# Tuning a minibinder against a replication initiation protein

The binder covers a mixed surface on the replication initiation protein of Aliivibrio finisterrensis: strands bearing hydrophobic side chains, flanked by helices and loops rich in charged residues. The binder has 66 residues and meets this surface mainly through its first helix and second strand. All structures and changes in binding described here are computed, not measured.

Target: MKFEEAAKLTSPFSYRLYQWFNEAKNLNSSKENGTIKVSLDLEWMKKQSGLEGKYERWDVFKAKVINPAVEQINAKTDISVIWKPVKNGRKVDAIQFNYVLEKDESCMKPLRPRLFRRPKVLKGSHEEGVWMRKNLALLLEYEVQLKQYDNKEKLTLADLRKIADYASICDKITEDRVRNEIALRTKKL

Starting binder: QRRRERRAERRARLFLELFDDAELRRQARELLRQGISSDESVRLRVDGEVFQVPGARYFAEALLAQ

Each trial is compared with the baseline, the best design so far. Mutated residues belong to the binder, and the partners they touch belong to the target.

## Trial 1: Arg7Met and Arg13Glu

In the first helix, Arg7 pairs with Glu102 and hydrogen-bonds to the backbone of Asn74 and Thr77. Arg13 lies against Met108 and Lys109. Introducing these mutations sharply decreases predicted affinity. No reliable binding mode emerges, perhaps because neither replacement can supply arginine's hydrogen bonds.

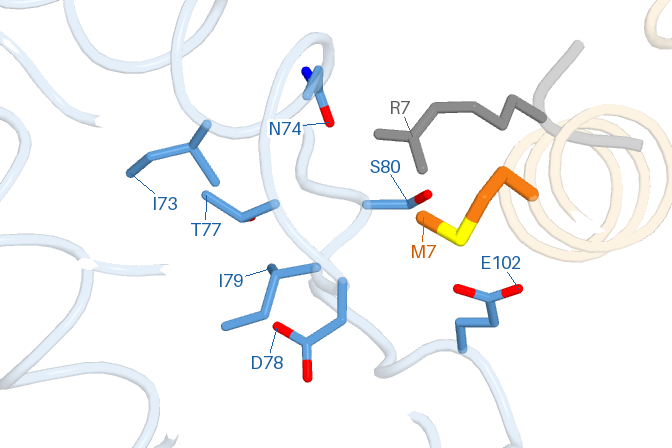
Arg7Met near Asn74, Thr77 and Glu102, with the old side chain gray, the new one orange and target residues blue. In every panel, a dashed line is a polar contact in that particular model; the text follows the consensus of the predictions, so the two can differ.

## Trial 2: Glu9Phe, Arg13Gln and Glu49Phe

Glu9 touches Leu111, and Arg13 meets Met108 and Lys109. On the second strand, Glu49 pairs with Lys62 beside Pro85. The mutations probably leave the binder binding far less tightly. Its placement becomes uncertain, so the cause cannot be traced.

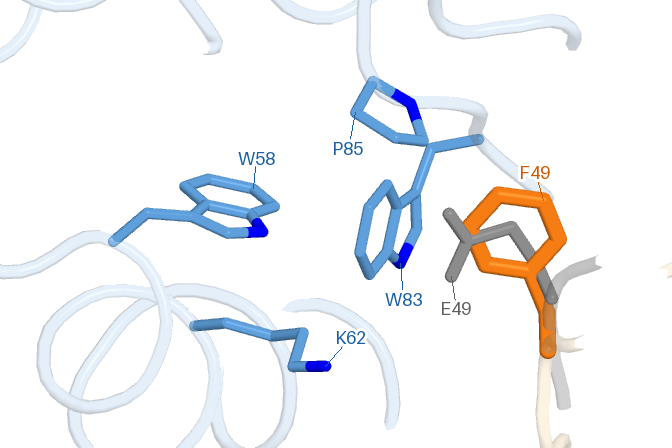
Glu49Phe with target Trp58, Lys62, Trp83 and Pro85.

## Trial 3: Asp21Ala and Ala65Ser

Asp21, in the second helix, has no lasting partner, while Ala65, near the C-terminus, grazes Arg112. With both mutations installed, the design is predicted to prove superior and becomes the baseline. Ser65 hydrogen-bonds to the Arg112 backbone, and binder Arg10 gains a bond to Ser80. These may outweigh the salt bridges lost at target Glu102.

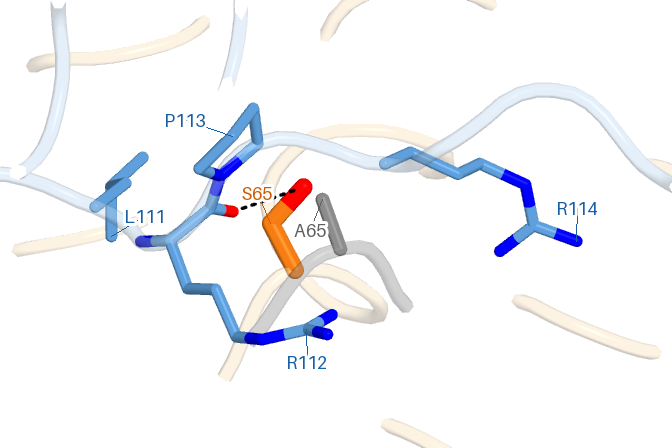
Ala65Ser beside target Leu111 through Arg114.

## Trial 4: Arg10Lys, Leu64Tyr and Ser65Gln

Arg10 bonds to Ser80, rests on Val100 and pairs with Glu105. Leu64 has no steady partner, and Ser65 bonds to Arg112. Introducing the mutations decreases predicted affinity. Lys10 reaches the Glu102 backbone but loses the Ser80 bond and the salt bridge, while Tyr64 and Gln65 meet Arg114. Positive charge alone may not replace arginine's branched hydrogen-bonding group.

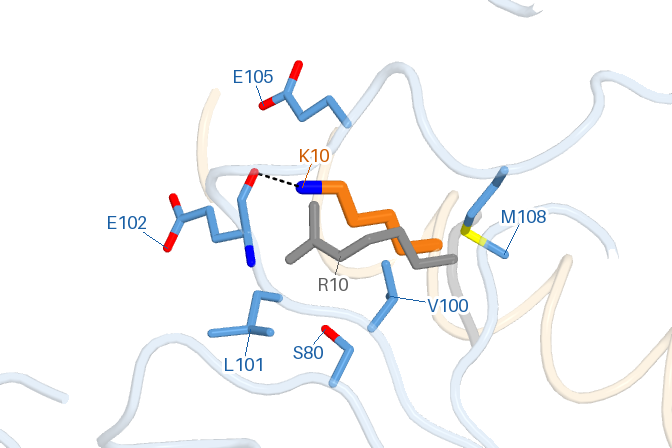
Arg10Lys among target Ser80, Val100, Glu102 and Glu105.

## Trial 5: Arg13Ile, Leu18Asp and Ala62Met

Arg13 now covers Met108 and Leu111, Leu18 lies along Ile82 to Lys84, and Ala62 brushes Leu111. The mutations probably leave the binder binding less tightly. Asp18 gains a salt bridge to Lys37, but Ile13 and Met62 both leave Leu111, and binder Ser65 loses its bond. The new polar contacts apparently fail to compensate.

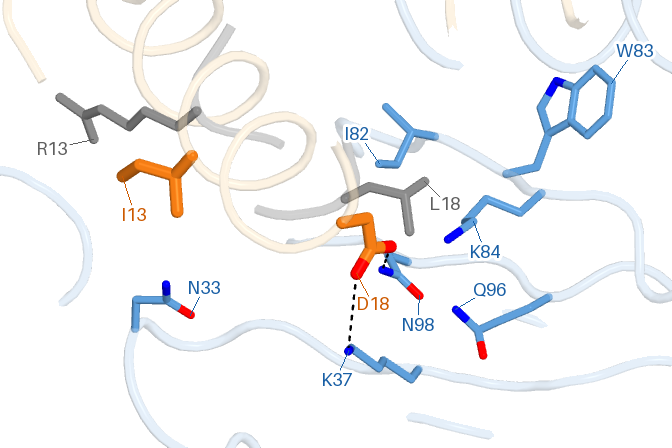
Leu18Asp and Arg13Ile with target Asn33, Lys37, Ile82 and Lys84.

## Trial 6: Arg6Gln, Glu49Pro and Ser65Asp

Arg6 pairs with Glu105, Glu49 with Lys62, and Ser65 bonds to Arg112. With these mutations installed, the design is predicted to prove far inferior. It finds no dependable placement. The salt bridges cannot form, and proline, lacking an amide hydrogen, may disturb the strand.

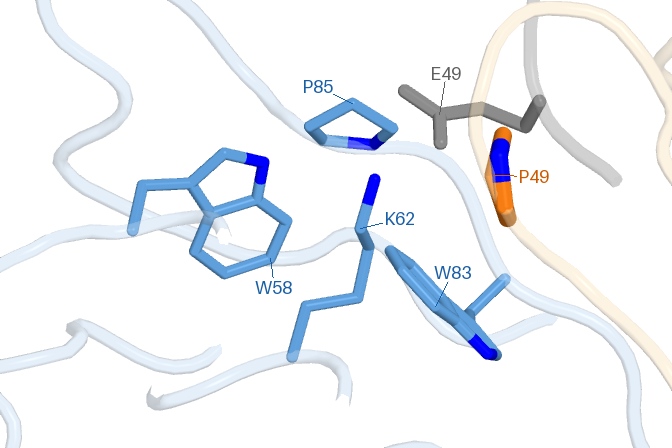
Glu49Pro near target Lys62, Trp83 and Pro85.

## Trial 7: Phe19Lys, Glu49Asn and Phe51Leu

Phe19 touches Ile82 and Lys84, Glu49 pairs with Lys62, and Phe51 covers Ile82 and Trp83. Introducing the mutations decreases predicted affinity. The binder shifts: Asn49 bonds to Trp83, Lys19 has no partner, and Leu51 only skims Asn74 and Val81. Removing aromatic cover from the target's strand is a plausible cause.

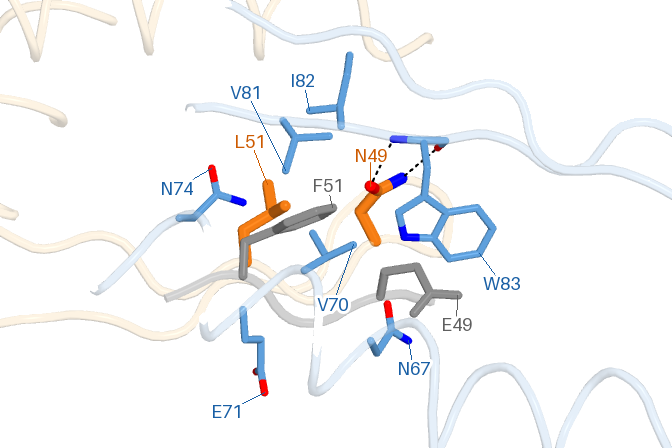
Glu49Asn and Phe51Leu near target Asn74, Val81 and Trp83, with the two binders overlaid.

## Trial 8: Arg11Leu, Leu18Gln and Glu49Arg

Arg11 rests on Asn74, Leu18 spans Ile82 to Lys84, and Glu49 pairs with Lys62 alongside Trp83 and Pro85. The mutations probably leave the binder binding more tightly, and all join the baseline. Leu11 keeps Asn74, and Gln18 keeps only Ile82. Arg49 bonds to the Trp83 backbone and lies along Lys84 and Pro85. Its reach may suit this strand, though its contribution is not isolated.

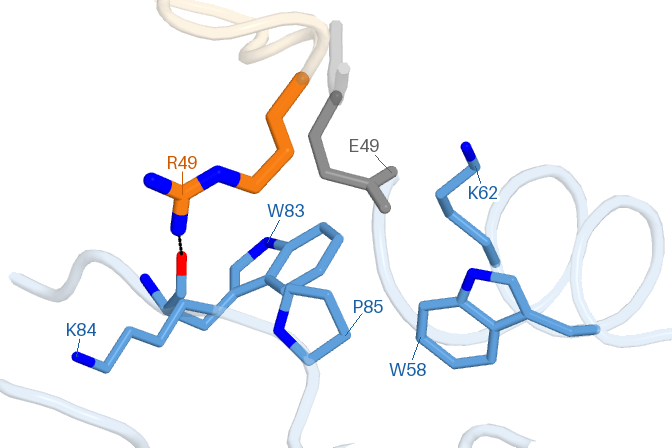
Glu49Arg with target Lys62, Trp83, Lys84 and Pro85.

## Trial 9: Phe15Ala, Ser38Asn and Gln52Thr

Phe15 sits on Ile82, loop residue Ser38 has no steady partner, and Gln52 touches Glu71. With these mutations installed, the design is predicted to prove inferior. Thr52 retains Glu71 and adds a backbone bond with Asn74, but Ala15 hardly reaches Ile82. The missing ring is the likeliest cost.

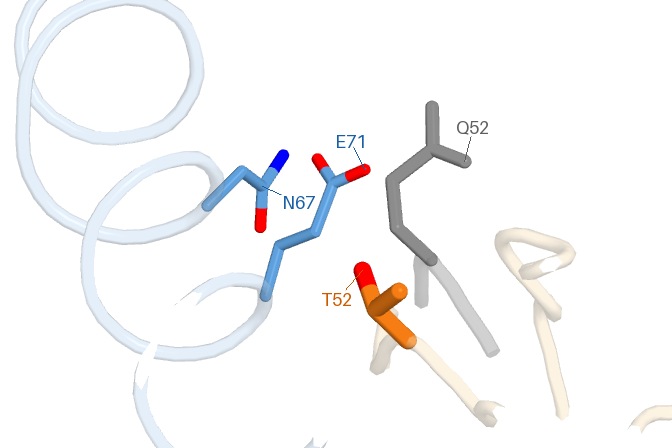
Gln52Thr beside target Asn67 and Glu71.

## Trial 10: Phe19Gly, Ile36Val and Gln52Thr

Phe19 now only grazes Ile82, loop residue Ile36 has no steady partner, and Gln52 touches Glu71. Introducing the mutations increases predicted affinity, giving a new baseline. Thr52 keeps Glu71, while Gly19 and Val36 make no lasting contact. Binder Leu14 gains Tyr99 and Arg49 settles against Trp83, but other contacts vanish, so the gain has no clear explanation. It does suggest that Thr52 was not the problem in trial 9.

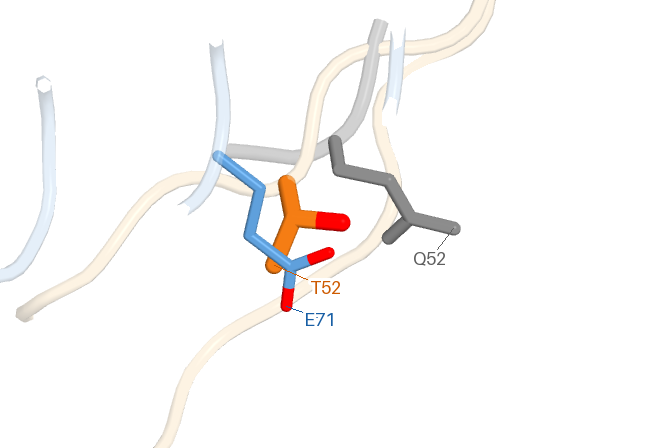
Gln52Thr next to target Glu71.

## Trial 11: Arg10Asn, Arg13Trp and Glu17Ser

Arg10 engages Ser80, Glu102 and Glu105. Arg13 bonds to the Glu105 backbone and covers Met108 and Leu111, while Glu17 bonds to Thr35. The mutations probably leave the binder binding less tightly. Asn10 touches Val100 and Met108, Trp13 touches Thr35 and Met108, and Ser17 has no partner. This packing seems a poor exchange for the lost polar network.

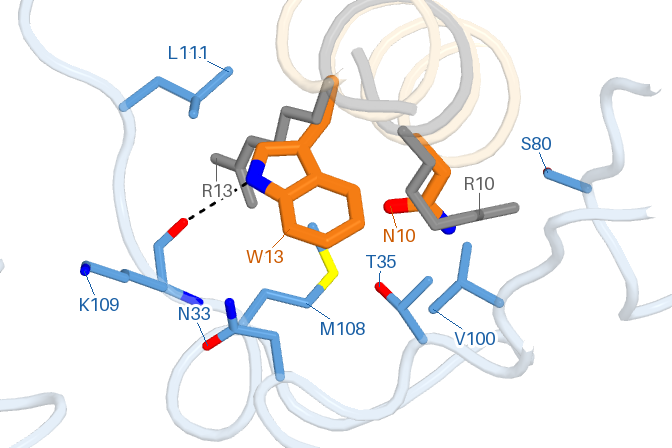
Arg10Asn and Arg13Trp among target Thr35, Val100 and Met108.

## Trial 12: Arg6Tyr, Arg7Leu and Arg10Asn

Arg6 pairs with Glu105, Arg7 bonds to the backbone from Ala75 to Thr77, and Arg10 bridges Glu102 and Glu105. With these mutations installed, the design is predicted to prove far inferior. No convincing complex forms, plausibly because the helix loses much of the charge that complements these glutamates.

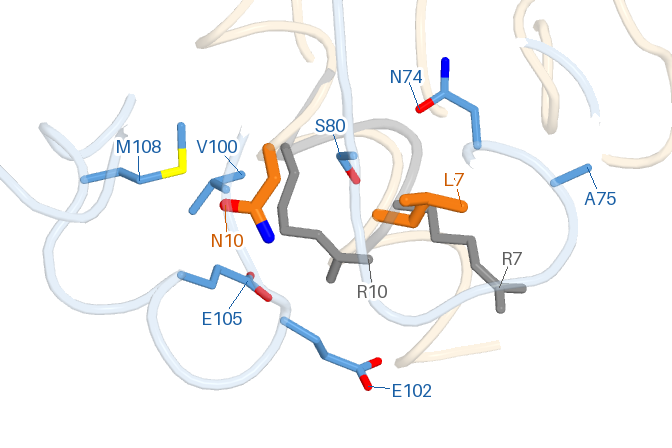
Arg10Asn and Arg7Leu overlaid on the baseline, near target Ala75, Glu102 and Glu105.

## Trial 13: Arg13Ser, Leu14Gln and Arg49Met

Arg13 covers Met108 and Leu111, and Arg49 follows Trp83 to Pro85. Leu14 nestles among Ser80, Val81, Ile82, Tyr99, Val100 and Met108. Introducing the mutations greatly decreases predicted affinity. The binding mode is unresolved, but an amide in Leu14's largely hydrophobic site is one likely penalty.

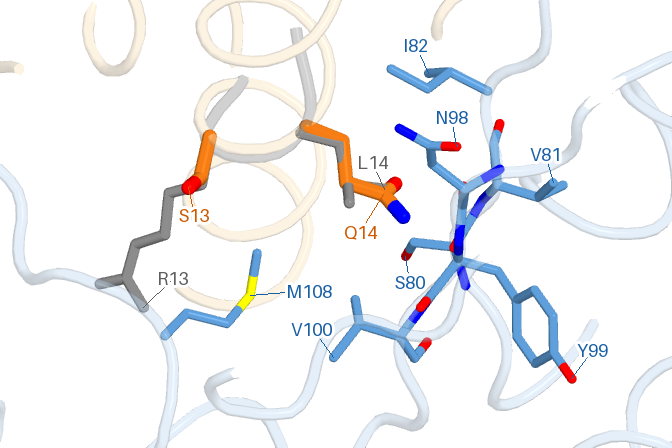
Leu14Gln and Arg13Ser overlaid on the baseline, near target Ile82, Val100 and Met108.

## Trial 14: Leu11Tyr, Leu14Glu and Gly48Ser

Leu11 touches Asn74 and Ser80, Leu14 fills the site between Ile82 and Val100, and Gly48 makes a backbone bond with Lys62. The mutations probably leave the binder binding far less tightly. No trustworthy placement results. Burying a carboxylate at position 14 should be costly, though the other changes may contribute.

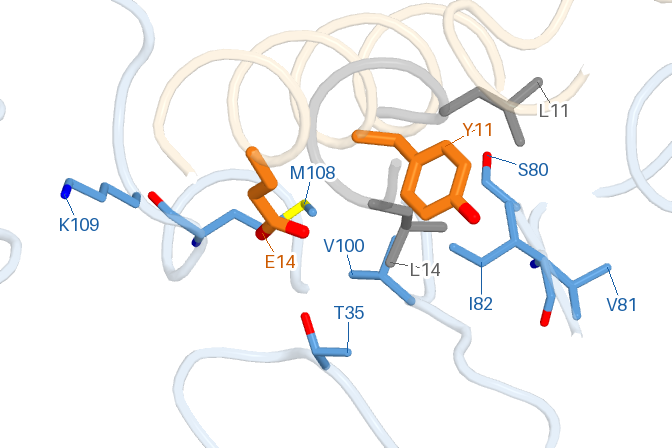
Leu14Glu and Leu11Tyr overlaid on the baseline, near target Ser80, Ile82 and Val100.

## Trial 15: Arg49Tyr and Pro54Tyr

Arg49 bonds to the Trp83 backbone, while Pro54, on the same binder strand, brushes Asn74 and Ala75. With both mutations installed, the design is predicted to prove far inferior. The complex is poorly defined. A rigid ring may not follow Arg49's path, or Tyr54 may crowd the target's helix.

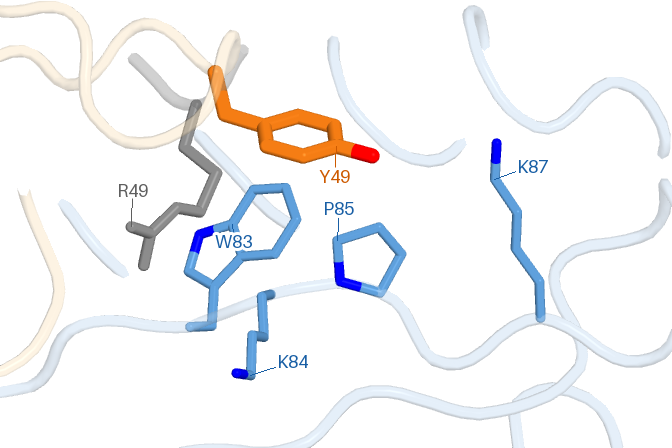
Arg49Tyr beside target Trp83, Lys84, Pro85 and Lys87.

## Trial 16: Arg6Lys, Arg13Leu and Ala62Leu

Arg6 pairs with Glu105, Arg13 bonds to that residue's backbone and covers Met108 and Leu111, and Ala62 grazes Leu111. Introducing the mutations leaves predicted affinity about unchanged, and the baseline stands. Lys6 preserves the salt bridge, Leu13 keeps both hydrophobic partners, and Leu62 rests on Leu111. Packing may therefore matter more at position 13 than charge.

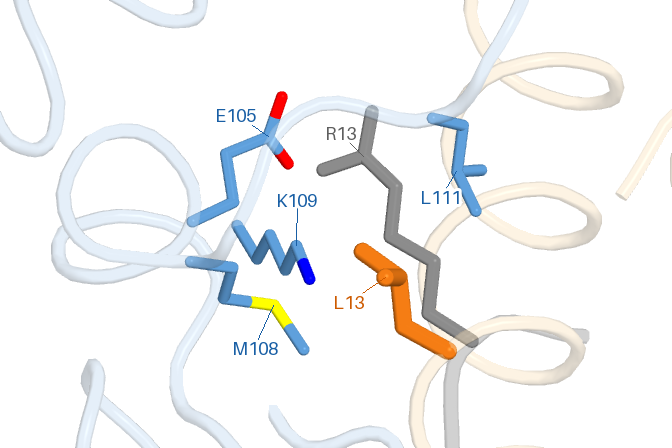
Arg13Leu with target Glu105, Met108 and Leu111.

## The resulting design

The best design comes from trial 10 and carries Arg11Leu, Leu18Gln, Phe19Gly, Asp21Ala, Ile36Val, Glu49Arg, Gln52Thr and Ala65Ser. It is predicted to bind far better than the start, with a confidently modelled interface.

Final binder: QRRRERRAERLARLFLEQGDAAELRRQARELLRQGVSSDESVRLRVDGRVFTVPGARYFAEALLSQ

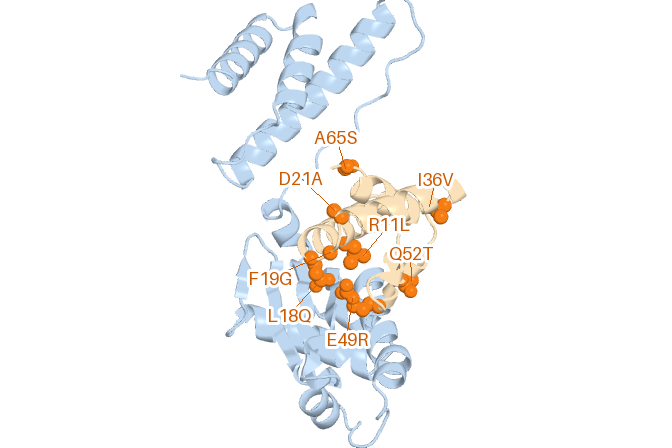
The final complex, with the target pale blue, the binder pale orange and side chains that differ from the start as orange spheres.

## What this target wants

Because mutations came in groups, each preference is an inference. The predictions favor a hydrophobic center, with binder Leu14 between target Ile82 and Val100, and binder Phe15 and Phe51 over target Ile82 and Trp83.

Around it, they favor long, basic binder side chains: Arg10 facing Ser80, Glu102 and Glu105, Arg7 bonding to the backbone from Ala75 to Thr77, and Arg49 along Trp83 to Pro85. Binder position 6 accepts arginine or lysine opposite Glu105, and position 13 accepts arginine or leucine over Met108 and Leu111.

They disfavor polar or charged residues at binder position 14, smaller side chains at 15 and 51, neutral replacements for the arginines at 6, 7 and 10, and aromatic rings or proline at 49.